A nanobody against a DUF2958 domain-containing protein

The starting design was a 118-residue nanobody that had no dependable modelled position on its target, a DUF2958 domain-containing protein from Bacteroides uniformis. All structures and outcomes here were computed, with each effect inferred by comparing predicted interfaces, and none was measured.

Target: MCRLMTTQLAEALEGYPLYSQDGKGKEAVCRAVFALGPVRWFILEGNREDDDVILFGIVVGLMEDEYGYISLNELSDVELDLSAQGIGKLQVRQQ

Starting nanobody: EVQLVESGGGLVQPGGSLRLSCAASGYSISSFINGWYRQAPGKGREFVAAILTPRIISYADSVKGRFTISRDNSKNTVYLQMNSLRAEDTAVYYCAARSLLNLDIKYWGQGTQVTVSS

Modelled complex:
């Protein structure tokens, strides 16, 4: 089980499977937020799928804001190395 | 002095391929979000692709499956591989970089022309 799959996340996704907030637009409820440096993933929905969780949400802080599907395992594995900039190594964390 | 210099543009037939390069100097691309935009005549600038890490990449819907963004930190260079080119891909392509340390800091290249025509 990856480091980002917590009881808190599992509880936040209860009742919010993929597609459950289709058509809500601005009224969709953010269930969790992940961050890596300035980048944010605002999670709306998610399904457990075998050894992973497939999330749906909005990524903000790249060049453009984008809706997308996100693997929790892939998020857990990301590392951004800013050691040369005096900051160190960053991983995705839940806010 | 910070500079972004694009190269690799040109004239190509529909269905062809081009590889754009963006050589950066004066900063390390590893501390930036790197991307590509394009601007066709009489239109606004349009997002094409962005890369934060090899595992965090975003594409505009119009180019998904045809374009691939990548980078080589050792050469301080960002690439855009463009396959299955169409007439609507004709534009000036700009590389862009957004600082991870200060999101208000952005750099732009001068642009390289890509023309897809019979």
């Amino acid at each position: 089980m990856c480091r980002l799959m917590t009881t808190q996340l599992a509880e936040a996704l209860e009742g919010y499977p993929l597609y459950s907030q289709d058509g809500k637009g601005k009224e969709a409820v953010c269930r969790a937020v992940f961050a890596l440096g300035p980048v944010r993933w605002f999670i709306l929905e998610g399904n457990r799928e075998d050894d992973d969780v497939i999330l749906f949400g909005i990524v903000v802080g790249l060049m453009e804001d984008e809706y997308g599907y996100i693997s929790l395992n892939e998020l857990s594995d990301v590392e951004l190395d800013l050691s040369a900039q005096g900051i160190g190594k960053l991983q995705v964390r839940q806010q | 002095e910070v500079q972004l210099v694009e190269s690799g543009g040109g004239l190509v037939q529909p269905g062809g391929s081009l590889r754009l390069s963006c050589a950066a100097s004066g900063y390390s691309i590893s501390s930036f979000i790197n991307g590509w935009y394009r601007q066709a005549p009489g239109k606004g600038r349009e997002f094409v692709a962005a890369i934060l890490t090899p595992r965090i990449i975003s594409y505009a819907d119009s180019v998904k499956g045809r374009f691939t963004i990548s980078r080589d930190n050792s050469k301080n260079t960002v690439y855009l591989q463009m396959n299955s080119l169409r007439a609507e891909d004709t534009a000036v392509y700009y590389c862009a970089a957004r600082s991870l340390l200060n999101l208000d800091i952005k750099y732009w290249g001068q642009g390289t022309q890509v023309t897809v025509s019979s």

Residues are numbered sequentially along each chain, without an antibody numbering scheme. Every mutation was made in the binder, and each mutant was built on and compared with the baseline, the best design up to that point.

The first mutant combined p.Ile33Gly in CDR1 with p.Leu52Ile in CDR2, where neither original residue had a known partner. Against the target, this form was predicted to perform worse than the baseline. It too could not be placed reliably, so no contact explained the decline.

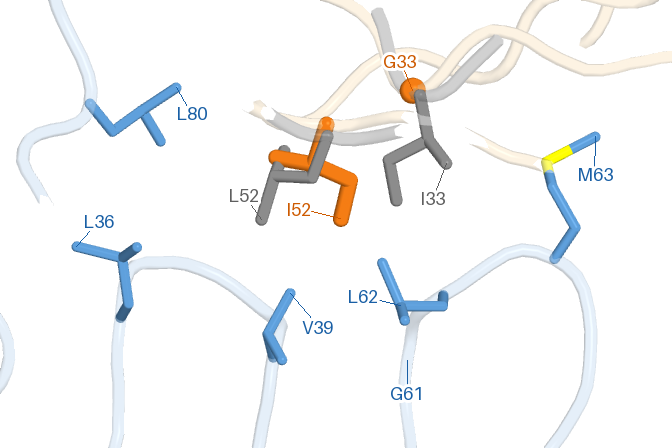
The p.Leu52Ile and p.Ile33Gly sites with target Leu36, Val39, Leu62, Met63 and Leu80, showing old side chains in gray, new ones in orange and target residues in blue. In every panel, a dashed line is a polar contact in that particular model; a bond that most other predictions lack is treated as absent in the text.

Next came p.Ala50Val in CDR2 and p.Leu101His in CDR3, again with no established contacts to go on. The pair was flagged as probably looser in predicted binding. Its placement remained uncertain, and neither the extra bulk of valine nor the polarity of histidine could be singled out.

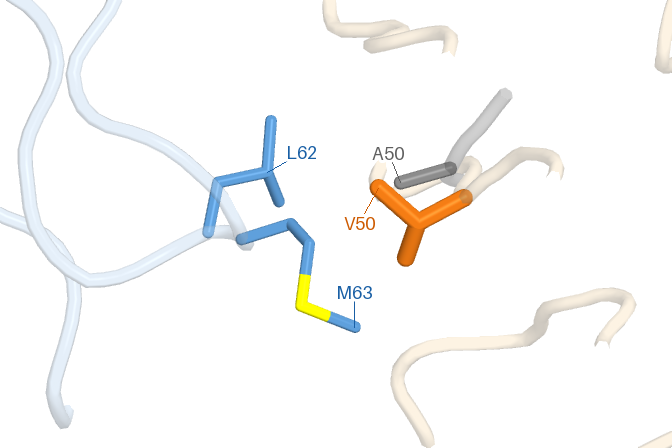
The p.Ala50Val site with target Leu62 and Met63.

The mutations p.Leu101Phe and p.Leu103Val replaced two CDR3 leucines whose partners were likewise unknown. Placed in the baseline, they shifted predicted binding favorably and were carried forward. The binder now had a credible position, with Phe101 against target Leu82 and Ile87, and Val103 grazing target Pro38. A broad aromatic ring plausibly suited those aliphatic side chains, although the credit belonged to the pair.

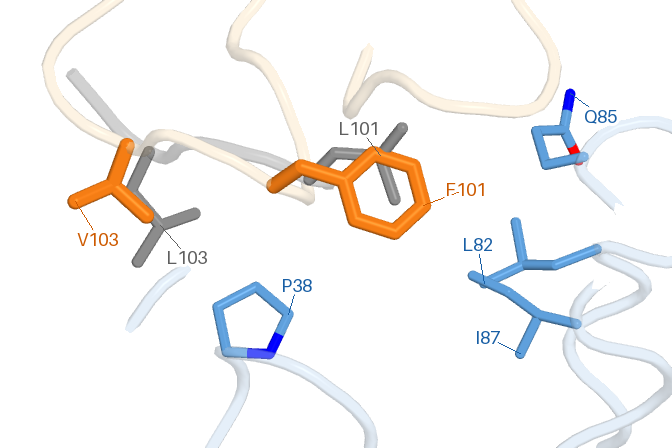
The p.Leu101Phe and p.Leu103Val sites with target Pro38, Leu82, Gln85 and Ile87.

In CDR2, p.Arg55Lys altered an arginine that formed a salt bridge with target Asp77 and leaned on target Val78. The lysine form was predicted to perform on a par with the baseline, which stayed unchanged. Lys55 only brushed those residues, while binder Arg98 gained contact with target Gly61. The salt bridge apparently contributed little, as is common for charge pairs exposed to water.

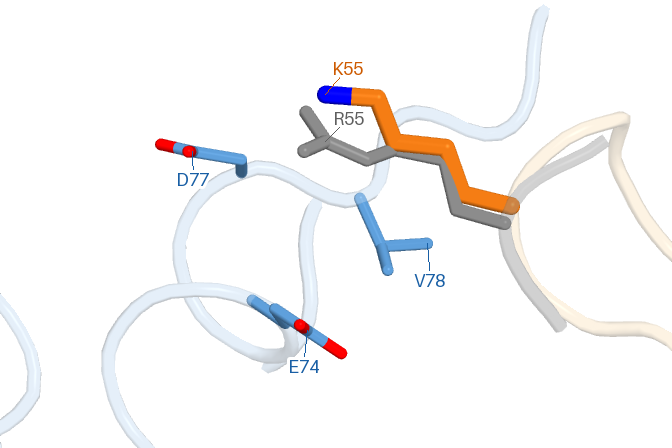
The p.Arg55Lys site with target Glu74, Asp77 and Val78.

The following mutant joined p.Asn34Ala in CDR1 to p.Ile56Val in CDR2. Asn34 had skimmed target Met63, and Ile56 had nestled against target Trp41, Leu62 and Val78. The model marked the pair as probably tighter, and it became the baseline. Both smaller residues kept the same partners, so the contacts did not explain the gain. Removing a polar amide near methionine may have helped, or valine may have fitted its hydrophobic patch more comfortably.

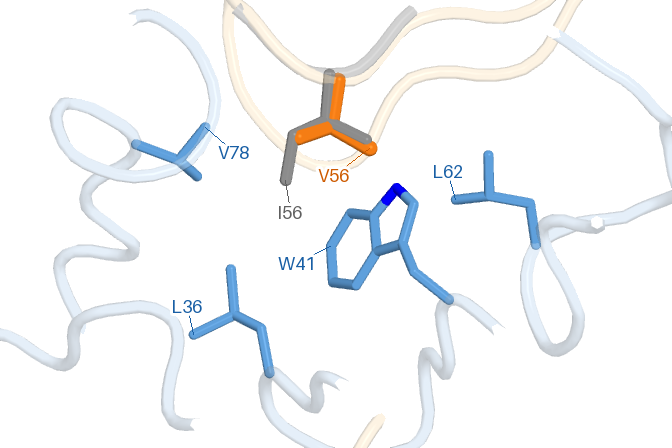
The p.Ile56Val site with target Leu36, Trp41, Leu62 and Val78.

Then p.Tyr59Ser in CDR2 was tried with p.Leu100Ile in CDR3. Tyr59 had only just reached target Glu66, while Leu100 had rested on target Pro38 and Leu80. Together they moved predicted binding in a favorable direction, and both were kept. Ser59 stayed marginal, and Ile100 retained Pro38 but exchanged Leu80 for target Leu82. Branching nearer the backbone may have steered it toward the surface beside binder Phe101, though neither mutation was tested alone.

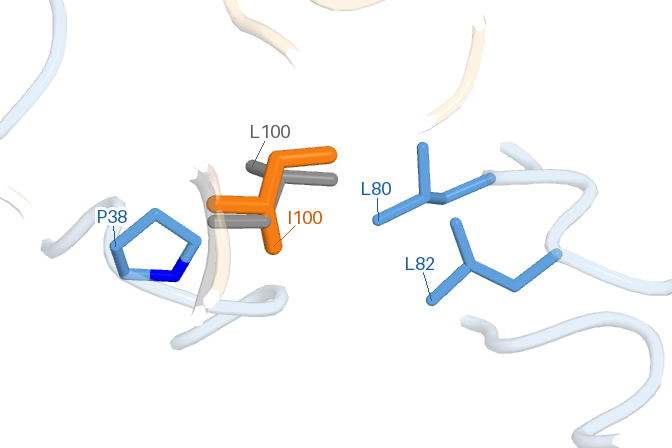
The p.Leu100Ile site with target Pro38, Leu80 and Leu82.

Another mutant paired p.Ser30Ile in CDR1 with p.Asp104Ser in CDR3. Ser30 had hydrogen-bonded to target Gln85, and Asp104 had no lasting contact. This form was predicted to perform far worse than the baseline. Ile30 settled against target Leu82, as did binder Ser31, which left Gln85, and Ser104 stayed clear of the target. Binder Ala50 and Ser58 gained contact with target Leu62, while binder Arg98 lost its hydrogen bond to that residue's backbone. The added packing apparently did not make up for the polar interactions surrendered.

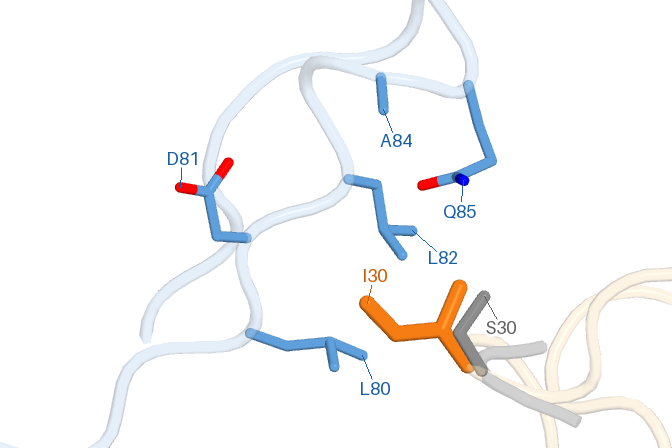
The p.Ser30Ile site with target Leu80, Asp81, Leu82, Ala84 and Gln85.

The pair p.Ile33Val and p.Leu52Phe changed an isoleucine lying against target Leu62 and Met63 and a leucine lying against target Leu36, Val39 and Leu80. Its predicted binding was probably indistinguishable from that of the baseline, and it was not adopted. Val33 kept its partners, Phe52 additionally reached target Pro38 and Leu62, and binder Ser31 switched from packing to hydrogen bonding with target Gln85. The larger ring seemed to be accommodated, but a gain at one site could have hidden a loss at the other.

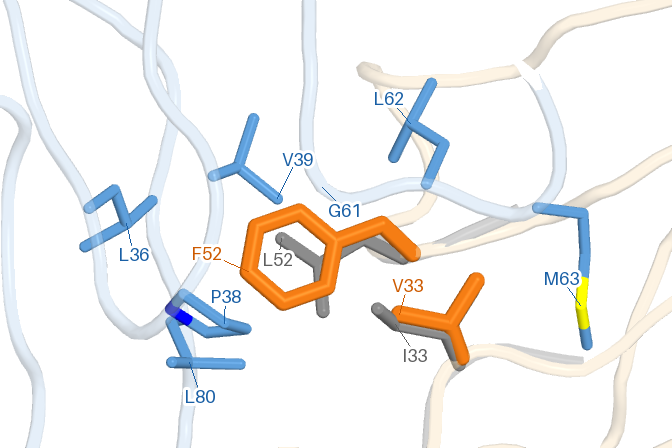
The p.Leu52Phe and p.Ile33Val sites with target Leu36, Pro38, Val39, Leu62, Met63 and Leu80.

On its own, p.Ser30Ile again replaced the serine bonded to target Gln85. It shifted predicted binding unfavorably. Ile30 met target Leu82 as before, binder Ser31 left Gln85, and binder Arg98 lost its backbone hydrogen bond. Isoleucine has no hydroxyl to offer a glutamine amide, which likely accounted for some of the cost. The earlier double mutant had fallen further, suggesting that Asp104 mattered indirectly, perhaps by shaping CDR3.

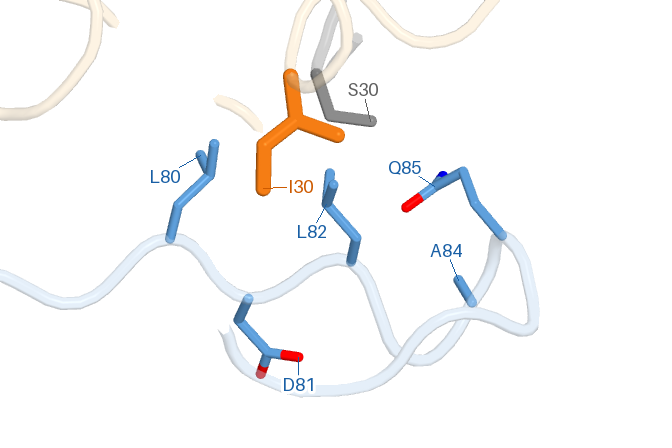
The p.Ser30Ile site alone, with target Leu80, Asp81, Leu82, Ala84 and Gln85.

Two tyrosines were introduced by p.Ile33Tyr and p.Thr53Tyr. Ile33 had touched target Leu62 and Met63, and Thr53, in CDR2, had sat against target Leu80. This form was predicted to fare far worse than the baseline. The model could no longer place the binder with any certainty. Large rings may have crowded a close-fitting surface, but their separate effects were unresolved.

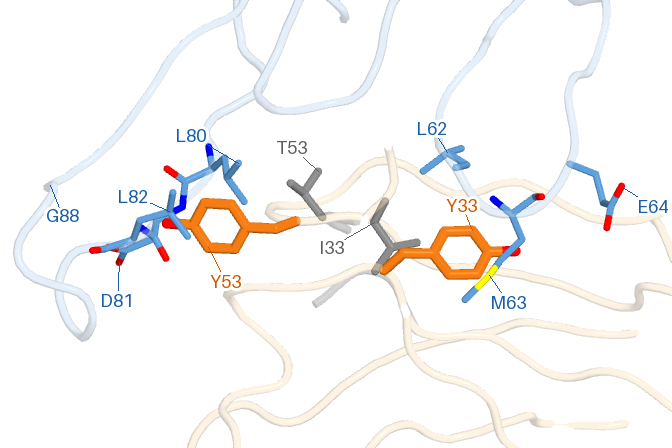
The p.Thr53Tyr and p.Ile33Tyr sites, laid onto the baseline pose, with target Leu62, Met63, Glu64 and Leu80.

In CDR3, p.Arg98Tyr replaced the arginine that hydrogen-bonded to the backbone of target Leu62 and lay against target Met63. The mutant was flagged as probably tighter in predicted binding and became the baseline. Tyr98 kept Met63 without the hydrogen bond. Binder Ala50 and Ser58 gained contact with Leu62, while framework Tyr37 lost contact with Met63. Aromatic rings pair well with methionine, and removing a charge from this greasy region may have outweighed the lost bond.

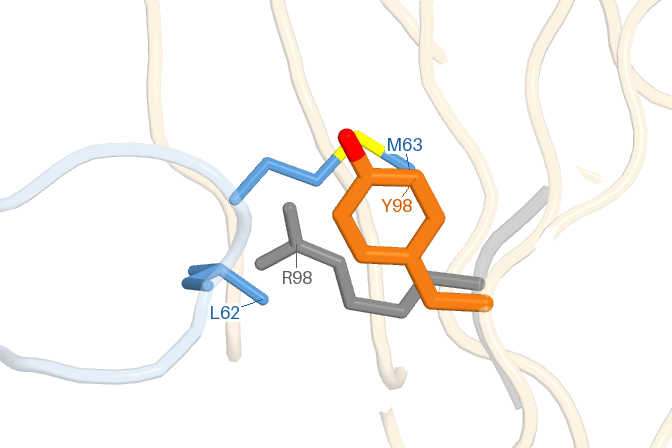
The p.Arg98Tyr site with target Leu62 and Met63.

The CDR2 mutations p.Ala50Asp and p.Thr53Asp replaced an alanine touching target Leu62 and Met63 and the threonine touching target Leu80. They shifted predicted binding very unfavorably. Asp50 kept its neighbors and hydrogen-bonded to the Met63 backbone, Asp53 moved to target Val78, and binder Arg55 engaged target Asp77, including its backbone. However, binder Ser31, Leu52 and Ser58 lost their packing against target Gln85, Leu36 and Leu62, respectively. Stripping water from carboxylates beside hydrophobic residues, on an already acidic target, probably cost more than the new bonds returned.

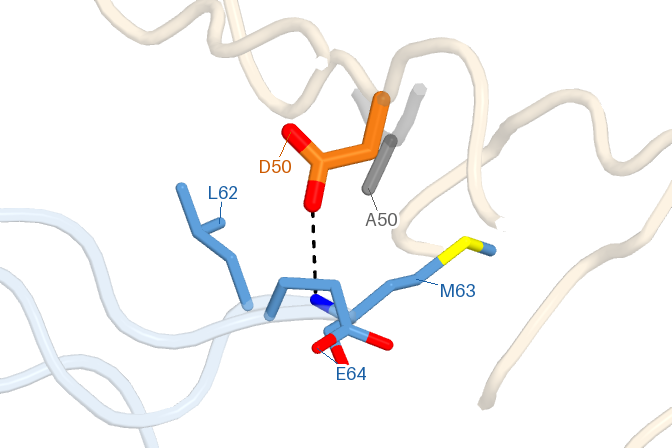
The p.Ala50Asp site with target Leu62, Met63 and Glu64.

Next, p.Ile33Tyr was made alone, in a baseline where Ile33 touched only target Met63. The tyrosine form was predicted to perform far worse. Tyr33 reached target Pro38 and Leu62 as well as Met63, but binder Ile100 and Val103 both lost Pro38. The ring appeared to win its contacts by displacing CDR3.

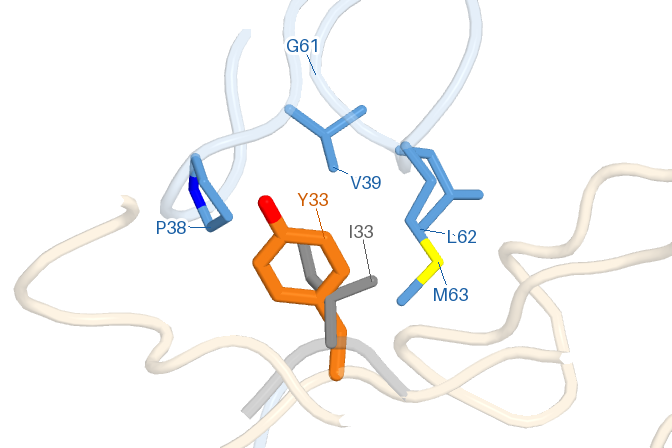
The p.Ile33Tyr site with target Pro38, Val39, Gly61, Leu62 and Met63.

The mutation p.Ile33Val shortened that same side chain beside target Met63 by one carbon. It was flagged as probably far looser in predicted binding. Val33 turned up against target Leu82, Gln85 and Ile87, while binder Phe101 lost Leu82 and Val103 lost target Pro38, suggesting that the whole binder had shifted. Valine had been tolerated alongside Phe52 and Arg98, so its effect seemed to depend on its neighbors. The larger Phe52 may have compensated for the missing volume.

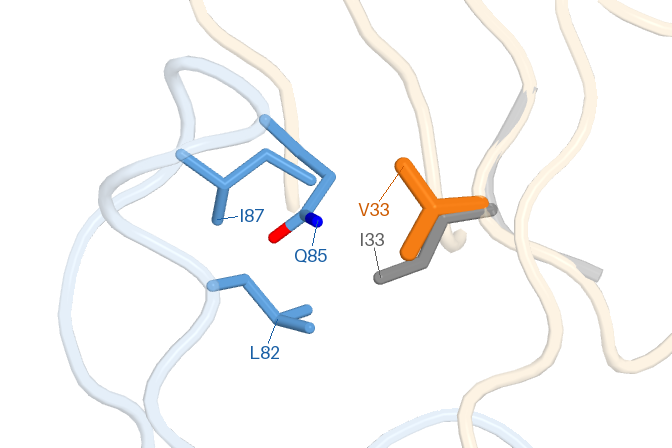
The p.Ile33Val site, with the old binder laid onto the new pose, and target Leu82, Gln85 and Ile87.

A further mutant combined p.Ser31Ala in CDR1 with p.Thr53Asp, at residues that had contacted target Gln85 and Leu80, respectively. Placed in the baseline, the pair shifted predicted binding sharply for the worse. No reliable placement survived. Both mutants carrying Asp53 had now fared badly, consistent with a charge being unwelcome beside Leu80, although it was never tested alone.

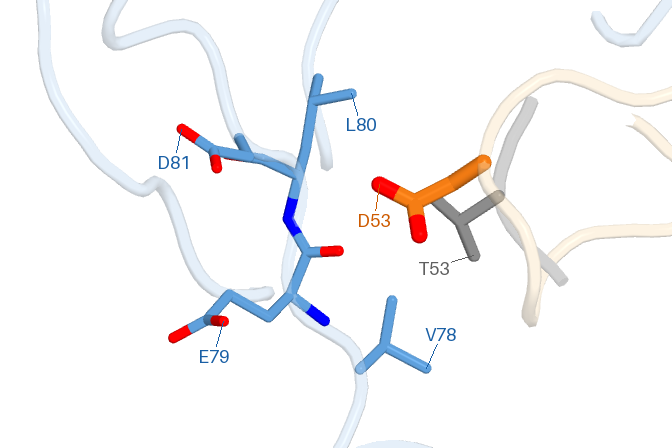
The p.Thr53Asp site, laid onto the baseline pose, with target Val78, Glu79, Leu80 and Asp81.

In CDR2, p.Leu52Tyr accompanied p.Ser58Asn. Leu52 had fitted against target Leu36, Val39 and Leu80, while Ser58 had touched target Leu62 and hydrogen-bonded to target Glu66. This form was predicted to perform far worse than the baseline. Its position on the target became uncertain. Since phenylalanine had been accommodated at 52 in another background, a buried tyrosine hydroxyl was one suspect, but asparagine could equally have spoiled the fit at 58.

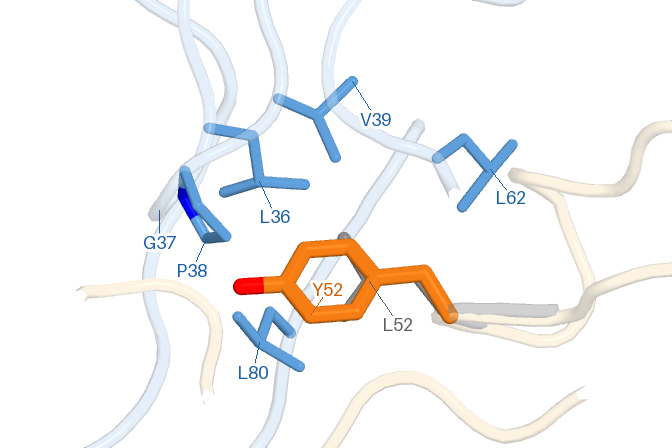
The p.Leu52Tyr site, laid onto the baseline pose, with target Leu36, Pro38, Val39, Leu62 and Leu80.

The mutation p.Ser31Ile enlarged the serine resting against target Gln85. The model marked it as probably looser than the baseline. Ile31 still touched Gln85, but binder Phe101 lost target Leu82. The branched side chain may have disturbed CDR3 packing nearby.

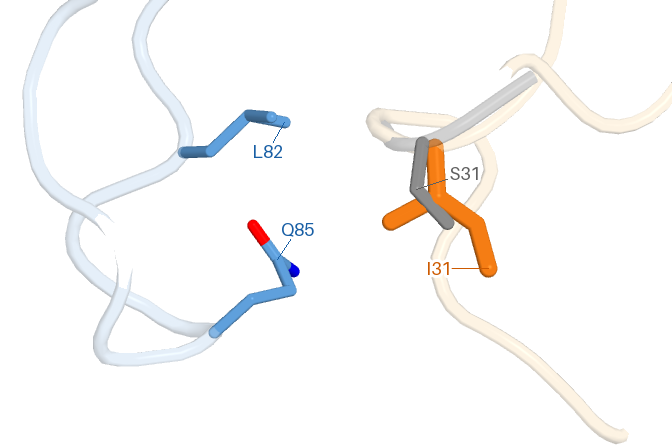
The p.Ser31Ile site with target Leu82 and Gln85.

The best design overall was therefore the baseline established by p.Arg98Tyr, which also carried p.Asn34Ala, p.Ile56Val, p.Tyr59Ser, p.Leu100Ile, p.Leu101Phe and p.Leu103Val. It had a confidently modelled interface and far better predicted binding than the start.

Final nanobody: EVQLVESGGGLVQPGGSLRLSCAASGYSISSFIAGWYRQAPGKGREFVAAILTPRVISSADSVKGRFTISRDNSKNTVYLQMNSLRAEDTAVYYCAAYSIFNVDIKYWGQGTQVTVSS

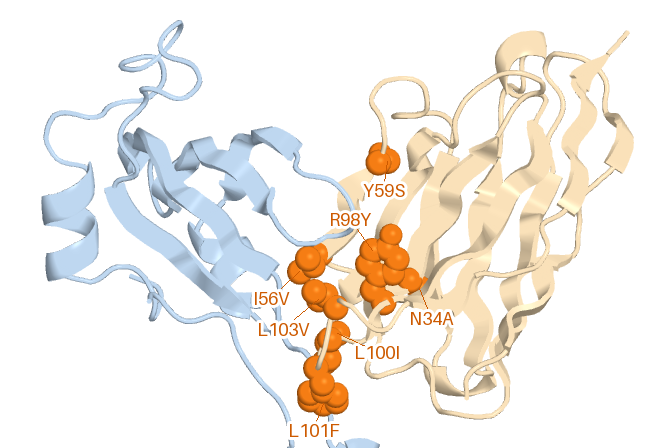
The whole final complex, with the target in pale blue, the binder in pale orange and side chains that differ from the start as orange spheres.

The predictions favored a binder that covered this target's hydrophobic surface with closely sized, uncharged side chains. Around target Leu62 and Met63, that meant binder Ile33, a small Ala50, framework Phe47 and an aromatic Tyr98. In CDR2, Leu52 met target Leu36, Val39 and Leu80, a compact Thr53 met Leu80, and Val56 met target Trp41, Leu62 and Val78. In CDR3, hydrophobic Ile100, Phe101 and Val103 together covered target Pro38, Leu82 and Ile87.

Polar partners were favored around this core: small serines at binder positions 30 and 31 beside target Gln85, framework Tyr37 hydrogen-bonded to target Glu64, and binder Ser58 and framework Lys64 engaging target Glu66. The framework contacts were never tested by mutation.

The predictions argued against isoleucine at binder positions 30 or 31 and against resizing Ile33 on its own. Less certainly, because these came in pairs, they disfavored aspartate at 50 or 53, tyrosine at 52 or 53, asparagine at 58 and the loss of Asp104. Above all, they favored side chains that fitted the existing hydrophobic packing over ones that added a contact or hydrogen bond at their neighbors' expense.